The target is a DUF4174 domain-containing protein from an unclassified Tenacibaculum, possibly a single domain of it.

Target sequence: MKNTVLIILFLAGIHQMFSQELDLPEYEWKNRVVLIITNGNSSLRKQQLYELHSSLREFEERKLAFFEIQPQRYRRISLKLKTENQDNWIYSEQPYEKYKSKKSKFKVLLIGLDGGIKNKRTKKIFTQKELFSIIDGMPMRRRELKRNH

Starting minibinder: SELTTEEAVEEIKKIAKDIKGLSIQELAARVDAVIARASEEGKEAAIEYLRKFVEEEKKKGEEGVQIVLRAKLMIDLLSPD

Predicted structure:
């Protein structure tokens, strides 16, 4: 009986660890999501990450959440200036296998509030200006601006 | 390599002089062109120059923030993977 209880608690702990997958439905109607899917540390990866560092307020205003997905791990990107690159990696192969490009080692997806893919890049980054222009043209963005009026 | 160490550093200095007027994509393209022509020693010397450049630009406070970010990208591009 004692050993059975310990085994059950141990297995529950293991199950909880393995179920920490990226769950995009959690963000639906809360955030627009940018997925940066990379395999290796290419020039495009470096450019995309550096493009994101200077517009925290504008990103927050548009409800943007950013994730980086690599073959064996992913993270939510922290854009806080006072915290260095101390982002916590979650180790899983599933997000990369789900979102990867079959032909490219670099892919960026823009996902709207409705969970739909709105735009994609594999050969160049999204600039801040492009992200803002795409989002500001969305009907849901116009509703946000009216509500915050 | 096509560039001596001194030549690689001079090319990086030219890019840093223009740093305010370059997009991230233009900056990366110019630095990648130097990387393709530079030795490992040339890249290391360019990184050392840029570290000093970053420290000087940090002294400018908020007016230096964008320059510092761009210079850090240059360092990251020049660094081994």
């Amino acid at each position: 009986m004692k050993n059975t209880v310990l085994i059950i608690l141990f297995l529950a702990g293991i199950h909880q660890m393995f179920s920490q997958e990226l769950d995009l439905p959690e963000y639906e109607w809360k955030n627009r999501v940018v997925l940066i899917i990379t395999n290796g540390n290419s020039s495009l990866r470096k450019q995309q990450l550096y493009e994101l560092h200077s517009s925290l307020r504008e990103f927050e205003e548009r409800k943007l959440a950013f994730f980086e997905i690599q073959p064996q791990r992913y993270r939510r990107i922290s854009l806080k200036l006072k915290t260095e690159n101390q982002d916590n990696w979650i180790y899983s192969e599933q997000p990369y296998e789900k979102y990867k490009s079959k032909k490219s080692k670099f892919k960026v997806l823009l996902i709207g509030l409705d969970g739909g893919i709105k735009n994609k890049r594999t050969k160049k980054i999204f600039t801040q200006k492009e992200l803002f222009s795409i989002i500001d043209g969305m009907p849901m963005r116009r509703r946000e601006l009216k509500r915050n009026h | 390599s096509e560039l001596t160490t001194e030549e690689a550093v001079e090319e990086i200095k030219k890019i840093a002089k223009d740093i305010k007027g370059l997009s991230i994509q233009e900056l990366a393209a110019r630095v990648d062109a130097v990387i393709a022509r530079a030795s490992e020693e040339g890249k290391e010397a360019a990184i050392e120059y840029l570290r000093k450049f970053v420290e000087e630009e940090k002294k400018k406070g908020e007016e230096g923030v964008q320059i510092v970010l761009r210079a850090k990208l240059m360092i990251d591009l020049l660094s081994p993977d």

The structures and binding effects here are model predictions, and none should be taken as an experimental finding.

We begin with three swaps in the binder: Q to L at position 25, L to Q at position 73, and D to T at position 81. Predicted affinity is far lower. In the starting design, Q25 in helix 2 rests against the target's I125, and L73 in helix 4 lies against the target's K46 and Y50. D81, at the binder's C-terminus, forms a hydrogen bond with the target's N41 and a salt bridge with its K46. The variant cannot be placed reliably on the target. Losing a hydrophobic side chain or a charge could each matter, but we cannot separate the effects.

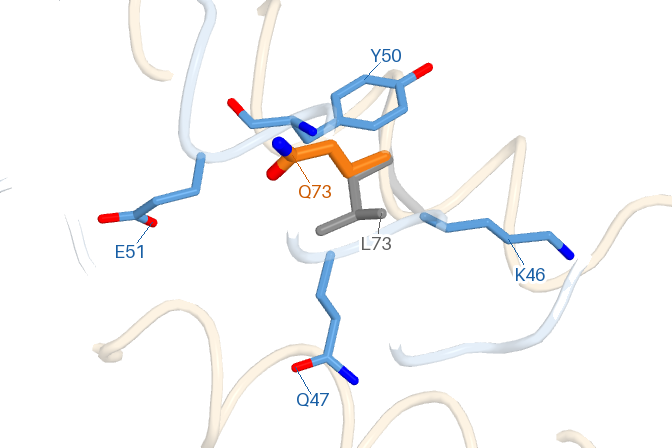
L to Q at position 73, overlaid on the earlier design's pose near target K46, Q47, Y50 and E51, with the old side chain gray, the new one orange and target residues blue. Throughout, dashed lines are the polar contacts of just the one model drawn; a bond that most other predictions lack is treated as absent in the text.

Back on the starting design, we change only L to F at position 73. The swap is predicted to be deleterious. Leucine sits against the target's K46 and Y50, and with phenylalanine the binding arrangement becomes uncertain. Both side chains are hydrophobic, so the difficulty may lie in fitting a larger, rigid ring into this particular version of the binder.

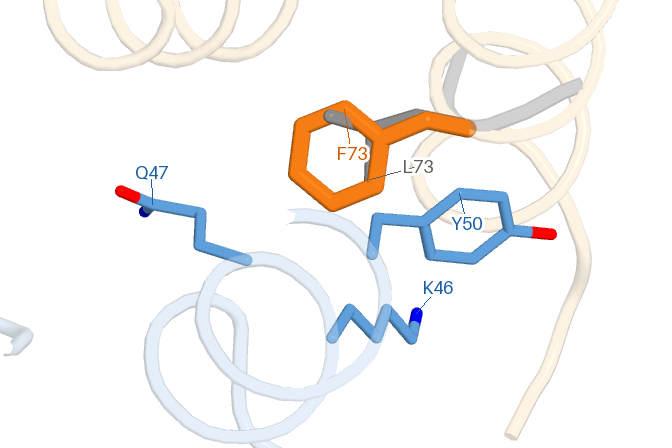
L to F at position 73, overlaid on the earlier design's pose, with target K46, Q47 and Y50.

Now take I to K at position 24, in helix 2. This variant ranks lower. The isoleucine leans on the target's Q47, while the lysine version finds no dependable position on the target. A flexible, charged side chain is probably a poor substitute for compact hydrophobic packing here.

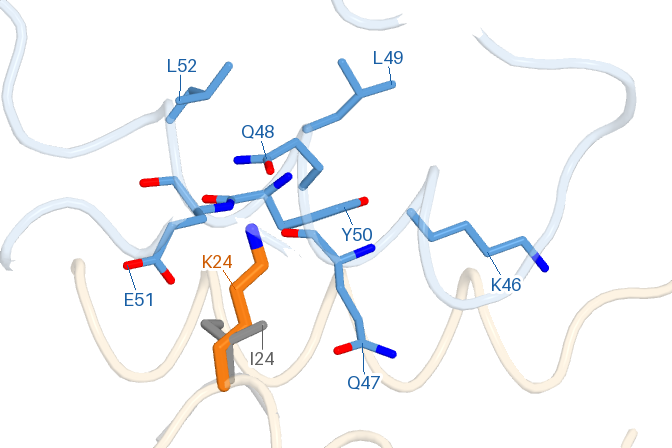
I to K at position 24, overlaid on the earlier design's pose, with target residues K46 through L52.

At the end of the binder chain, we swap D to S at position 81. The modelled interaction gets weaker. Aspartate reaches both N41 and K46 of the target, and with serine the complex is no longer well defined. Serine is shorter and uncharged, so it may struggle to hold either partner.

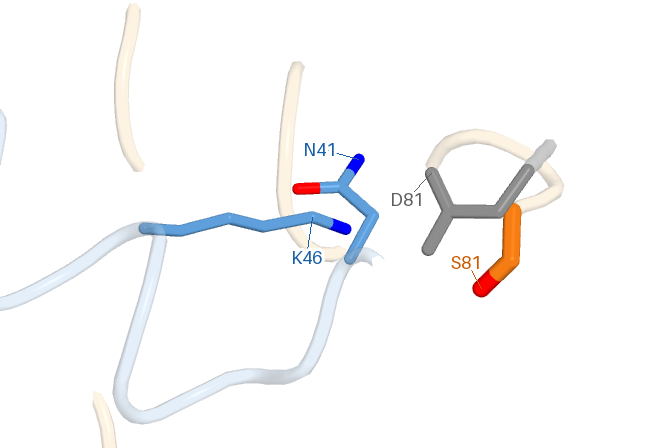
D to S at position 81, with target N41 and K46.

What about D to H at position 81? That is computed to be strongly unfavorable. The aspartate's links to the target's N41 and K46 give way to a complex whose geometry we cannot trust. Histidine brings a bulky ring and no negative charge, which may be awkward beside the target's lysine.

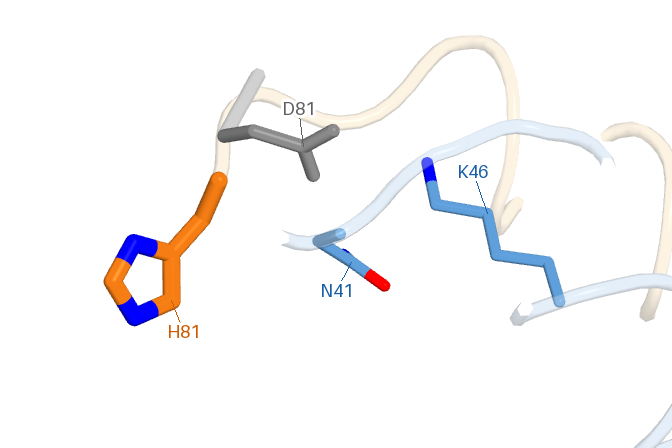
D to H at position 81, with target N41 and K46.

The next variant reworks helix 4, with Q to Y at position 66, L to W at position 73, and L to D at position 77. It ranks far lower. Beforehand, the binder's Q66 only grazes the target's S54, its L73 lies on K46 and Y50, and its L77 lies on S43 and K46. Afterward, no clear binding mode emerges. Tryptophan could crowd the interface, and aspartate puts a charge where a leucine was packed, though neither is tested alone.

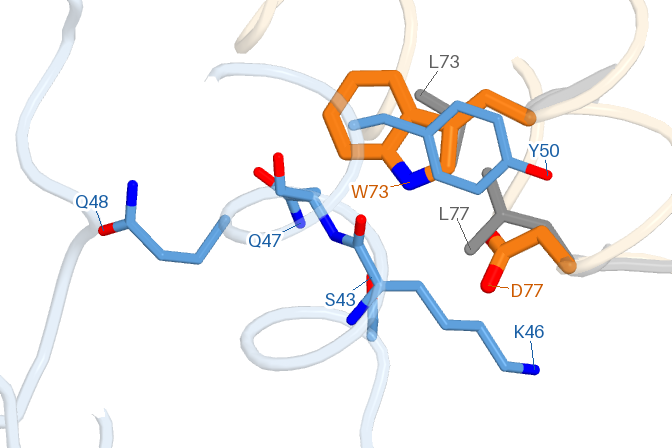
L to W at position 73 and L to D at position 77, overlaid on the earlier design's pose, with target S43, K46, Q47, Q48 and Y50.

Consider Q to K at position 25, D to Y at position 76, and D to S at position 81. Together they are predicted to be highly deleterious. The binder's D76, in helix 4, normally nestles against the target's K46 and Y50, with a backbone hydrogen bond to K46. The variant removes both aspartates near that lysine, puts a charge on the residue touching the target's I125, and leaves the docking unresolved. The serine is already unfavorable alone, and the larger drop suggests that at least one other swap adds to the cost.

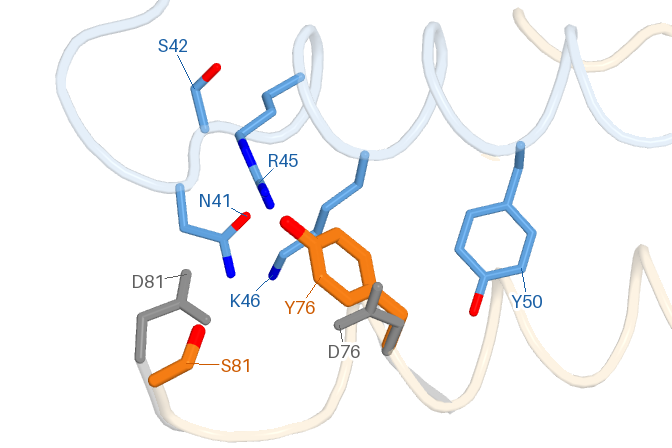
D to Y at position 76 and D to S at position 81, overlaid on the earlier design's pose, with target N41, S42, R45, K46 and Y50.

Here is a single swap, Q to Y at position 25. Predicted affinity falls sharply. Glutamine touches the target's I125, and an aromatic ring might seem a natural partner for isoleucine, yet the tyrosine variant has no reliable placement. This spot may suit a slim, neutral, polar side chain, although the contacts do not show why.

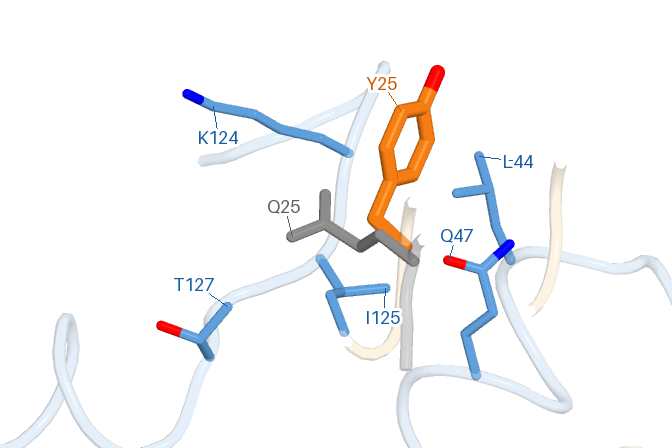
Q to Y at position 25, with target L44, Q47, K124, I125 and T127.

We turn to L to I at position 77. The modelled interaction gets much weaker. Leucine fits against the target's S43 and K46, whereas its isomer leaves the binder's orientation in doubt. Size and hydrophobicity hardly change, so shape is the likely cause. Isoleucine branches closer to the backbone, which alters its reach and makes it somewhat less comfortable in a helix.

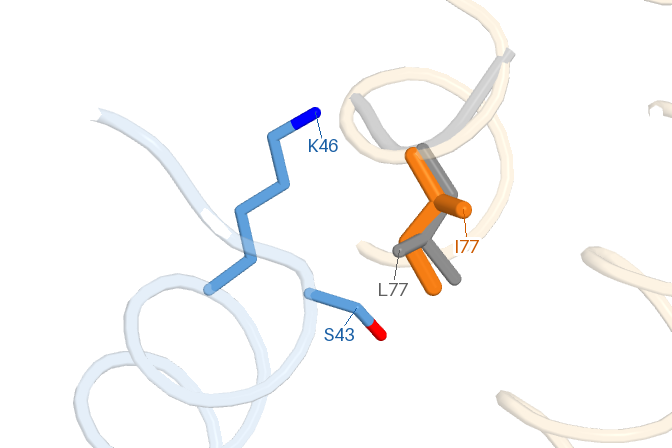
L to I at position 77, overlaid on the earlier design's pose, with target S43 and K46.

Staying in helix 4, we swap L to F at position 69. This is predicted to be beneficial. Leucine touches the target's H53, and phenylalanine keeps that contact while also reaching the target's Y50. A broad, flat ring seems well matched to these aromatic neighbors. We carry F69 forward, and this variant becomes the best design so far.

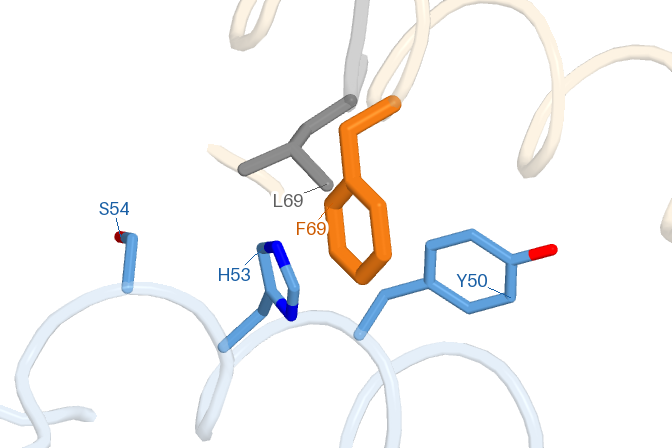
L to F at position 69, with target Y50, H53 and S54.

On that new background comes D to R at position 32, in helix 2. The variant ranks far lower. Aspartate makes a hydrogen bond to the target's S43, and with arginine the binder settles into no convincing position. A short acceptor suits a nearby serine hydroxyl, while arginine is long, positive and a donor, so it probably cannot do the same job.

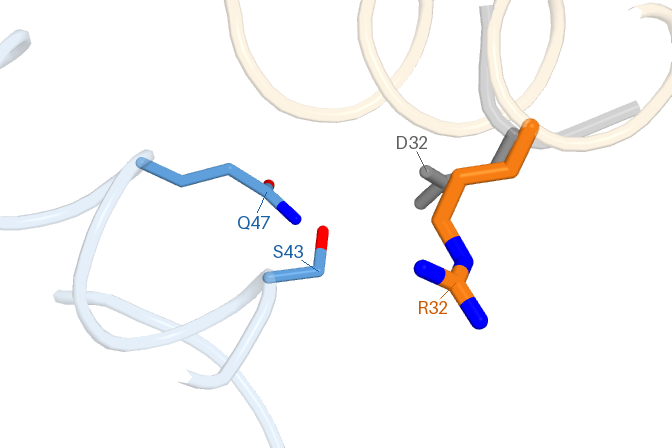
D to R at position 32, with target S43 and Q47.

Next we combine A to Y at position 28, L to H at position 77, and D to W at position 81. The set is computed to be very unfavorable. In the best design so far, A28 in helix 2 sits against the target's Q47, L77 against its S43, and D81 engages its N41 and K46. With rings at all three positions, the arrangement of the complex is uncertain. Crowding is plausible, especially where only an alanine stood, but we cannot blame any one swap.

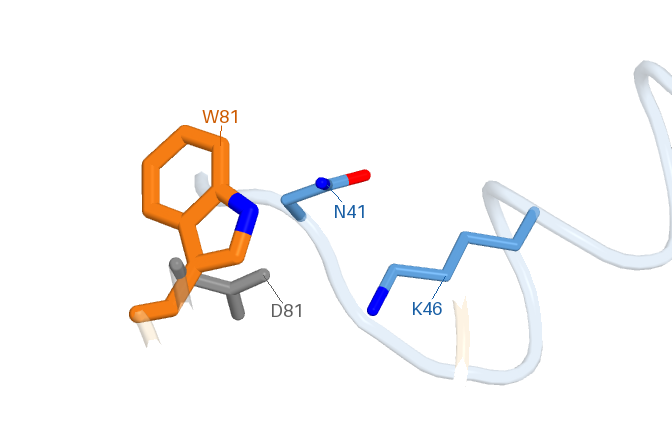
D to W at position 81, overlaid on the earlier design's pose, with target N41 and K46.

Now D to Q at position 81. Predicted affinity is lower. Glutamine makes a hydrogen bond to the backbone of the target's N41, but the aspartate's packing on that residue and its salt bridge to the target's K46 are gone. The longer, neutral side chain apparently recovers only part of what it gives up.

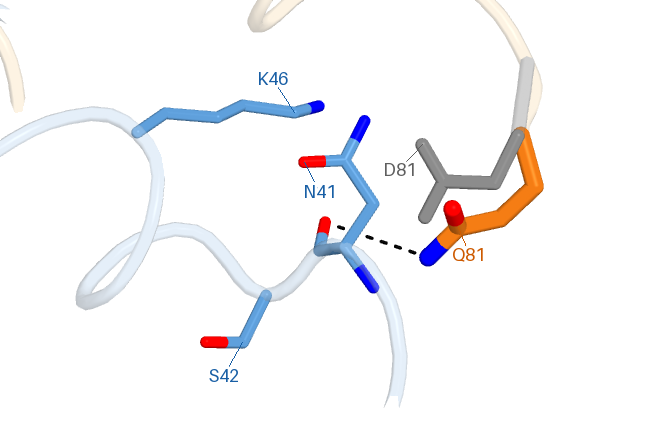
D to Q at position 81, with target N41, S42 and K46.

With D to P at position 81, the modelled interaction gets weaker. Where aspartate holds the target's N41 and K46, proline makes no lasting contact. Its side chain has no polar group and curls back onto the backbone, which probably leaves it little to offer these residues.

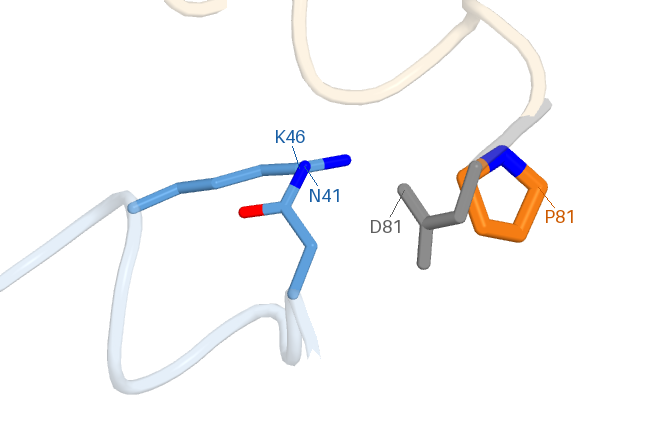
D to P at position 81, with target N41 and K46.

Back in helix 2, we swap A to E at position 29. The variant ranks higher. Neither the alanine nor the glutamate touches the target consistently, so contacts do not explain the gain. The added negative charge might complement a target rich in lysine and arginine, or might steady the binder's own helix, but both ideas are conjecture. E29 joins F69 in the best design so far.

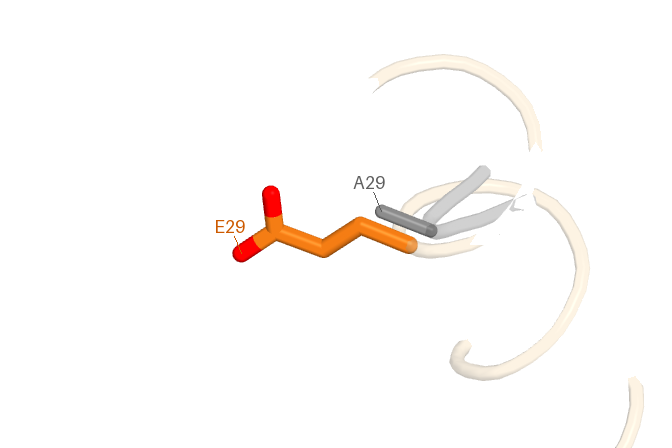
A to E at position 29, with no target residue close enough to be drawn.

From there we try D to Q at position 32. This is predicted to be strongly deleterious. The aspartate hydrogen bonds to the target's S43, and although glutamine can form such bonds too, its variant yields no trustworthy complex. Together with the arginine result, this suggests that the site depends on aspartate's length, its charge, or both.

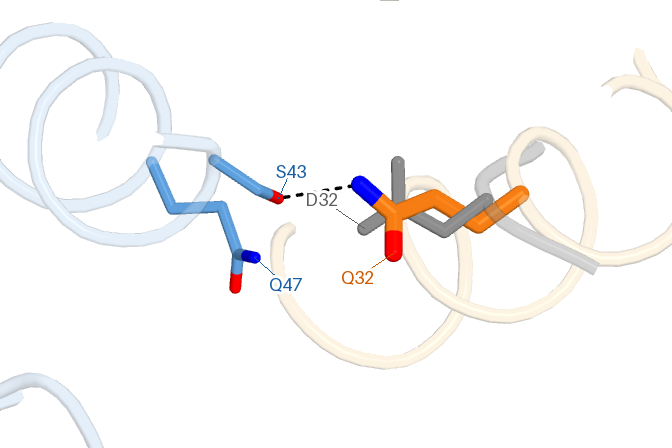
D to Q at position 32, with target S43 and Q47.

The next variant has R to K at position 70, L to F at position 73, and D to N at position 81. Predicted affinity is higher. Position 70, in helix 4, stays clear of steady contact with the target either way. The binder's F73 keeps the leucine's contacts with the target's K46 and Y50 and extends to its Q47. The binder's N81 rests against the target's N41, giving up the salt bridge to K46 that aspartate makes in the preceding design.

Recall that F73 is unfavorable alone on the starting design. Here it has F69 a helical turn away, along with E29, K70 and N81, so its value seems to depend on its surroundings. The broader packing is an appealing explanation, but no single swap can claim the gain. All three go into the best design so far.

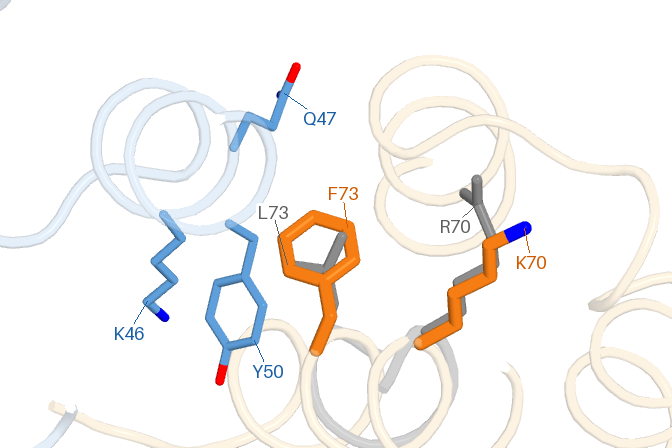
L to F at position 73 and R to K at position 70, with target K46, Q47 and Y50.

We then swap F to I at position 73. The change is computed to be highly unfavorable. Phenylalanine spans the target's K46, Q47 and Y50, and with isoleucine the binder's placement becomes unreliable. The smaller, beta-branched side chain probably cannot cover the same surface. As at position 77, being hydrophobic does not appear to be enough.

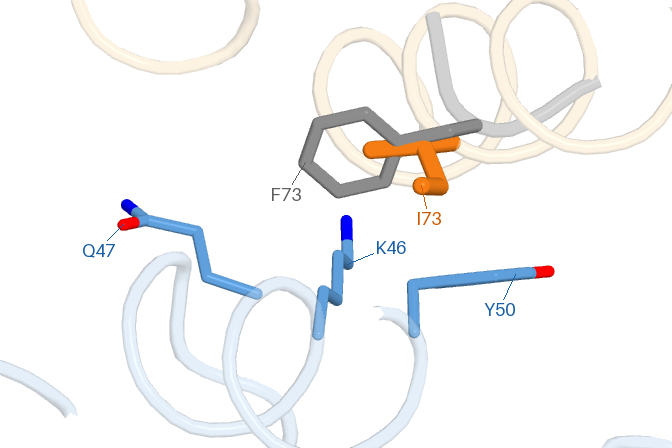
F to I at position 73, with target K46, Q47 and Y50.

Now consider I to Y at position 24, D to S at position 32, and Q to N at position 66. The modelled interaction gets far weaker. Tyrosine keeps the isoleucine's contacts with the target's Q47 and Y50 and adds its E51. Asparagine gains a hydrogen bond to the target's H53, where glutamine had no stable partner. But serine loses the hydrogen bond to the target's S43. Unchanged binder residues also let go: Q25 leaves the target's I125, and L77 leaves its S43 and K46. The binder may have shifted, gaining on one side of the site and losing on the other. The serine is a suspect, given the other swaps at position 32, but it is not isolated.

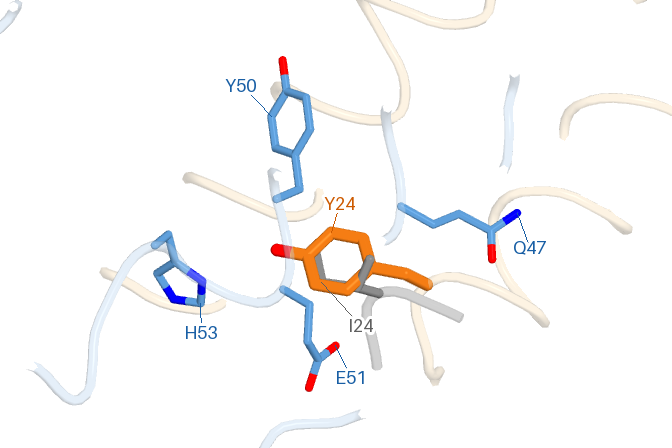
I to Y at position 24, with target Q47, Y50, E51 and H53.

The best design overall is therefore the one carrying E29, F69, K70, F73 and N81. It ranks far higher than the start, and its interface is predicted with confidence.

Final minibinder: SELTTEEAVEEIKKIAKDIKGLSIQELAERVDAVIARASEEGKEAAIEYLRKFVEEEKKKGEEGVQIVFKAKFMIDLLSPN

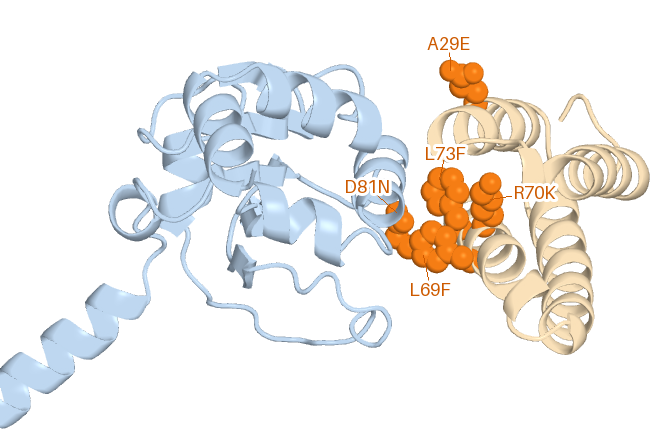
The whole final complex, with the target pale blue, the binder pale orange and the side chains that differ from the start as orange spheres.

So what does this target want? The predictions favor a binder that covers the helical face carrying the target's S43, K46, Q47 and Y50. From binder helix 4, that means an aromatic ring at position 69 against Y50 and H53 and, in the final background, another at position 73 against K46, Q47 and Y50. It also means a leucine at position 77 against S43 and K46. The binder's D76, never changed alone, packs between its partners K46 and Y50, with a salt bridge and backbone hydrogen bond to the lysine and a hydrogen bond to the tyrosine.

From helix 2, the predictions favor aspartate at position 32 for the target's S43, isoleucine at 24 for Q47 and Y50, and glutamine at 25 for I125. The small alanine at 28 stays against Q47, and glutamate at 29 helps without a direct contact. Position 81, beside the target's N41, fares best as aspartate or, within the final combination, the similarly shaped asparagine.

The swaps to avoid, by these predictions, are isoleucine at binder positions 73 or 77, lysine at 24, tyrosine at 25, arginine or glutamine at 32, and serine, histidine, glutamine or proline at 81. Throughout, the predictions favor matching side-chain shape to the site and adding contacts while keeping those already in place.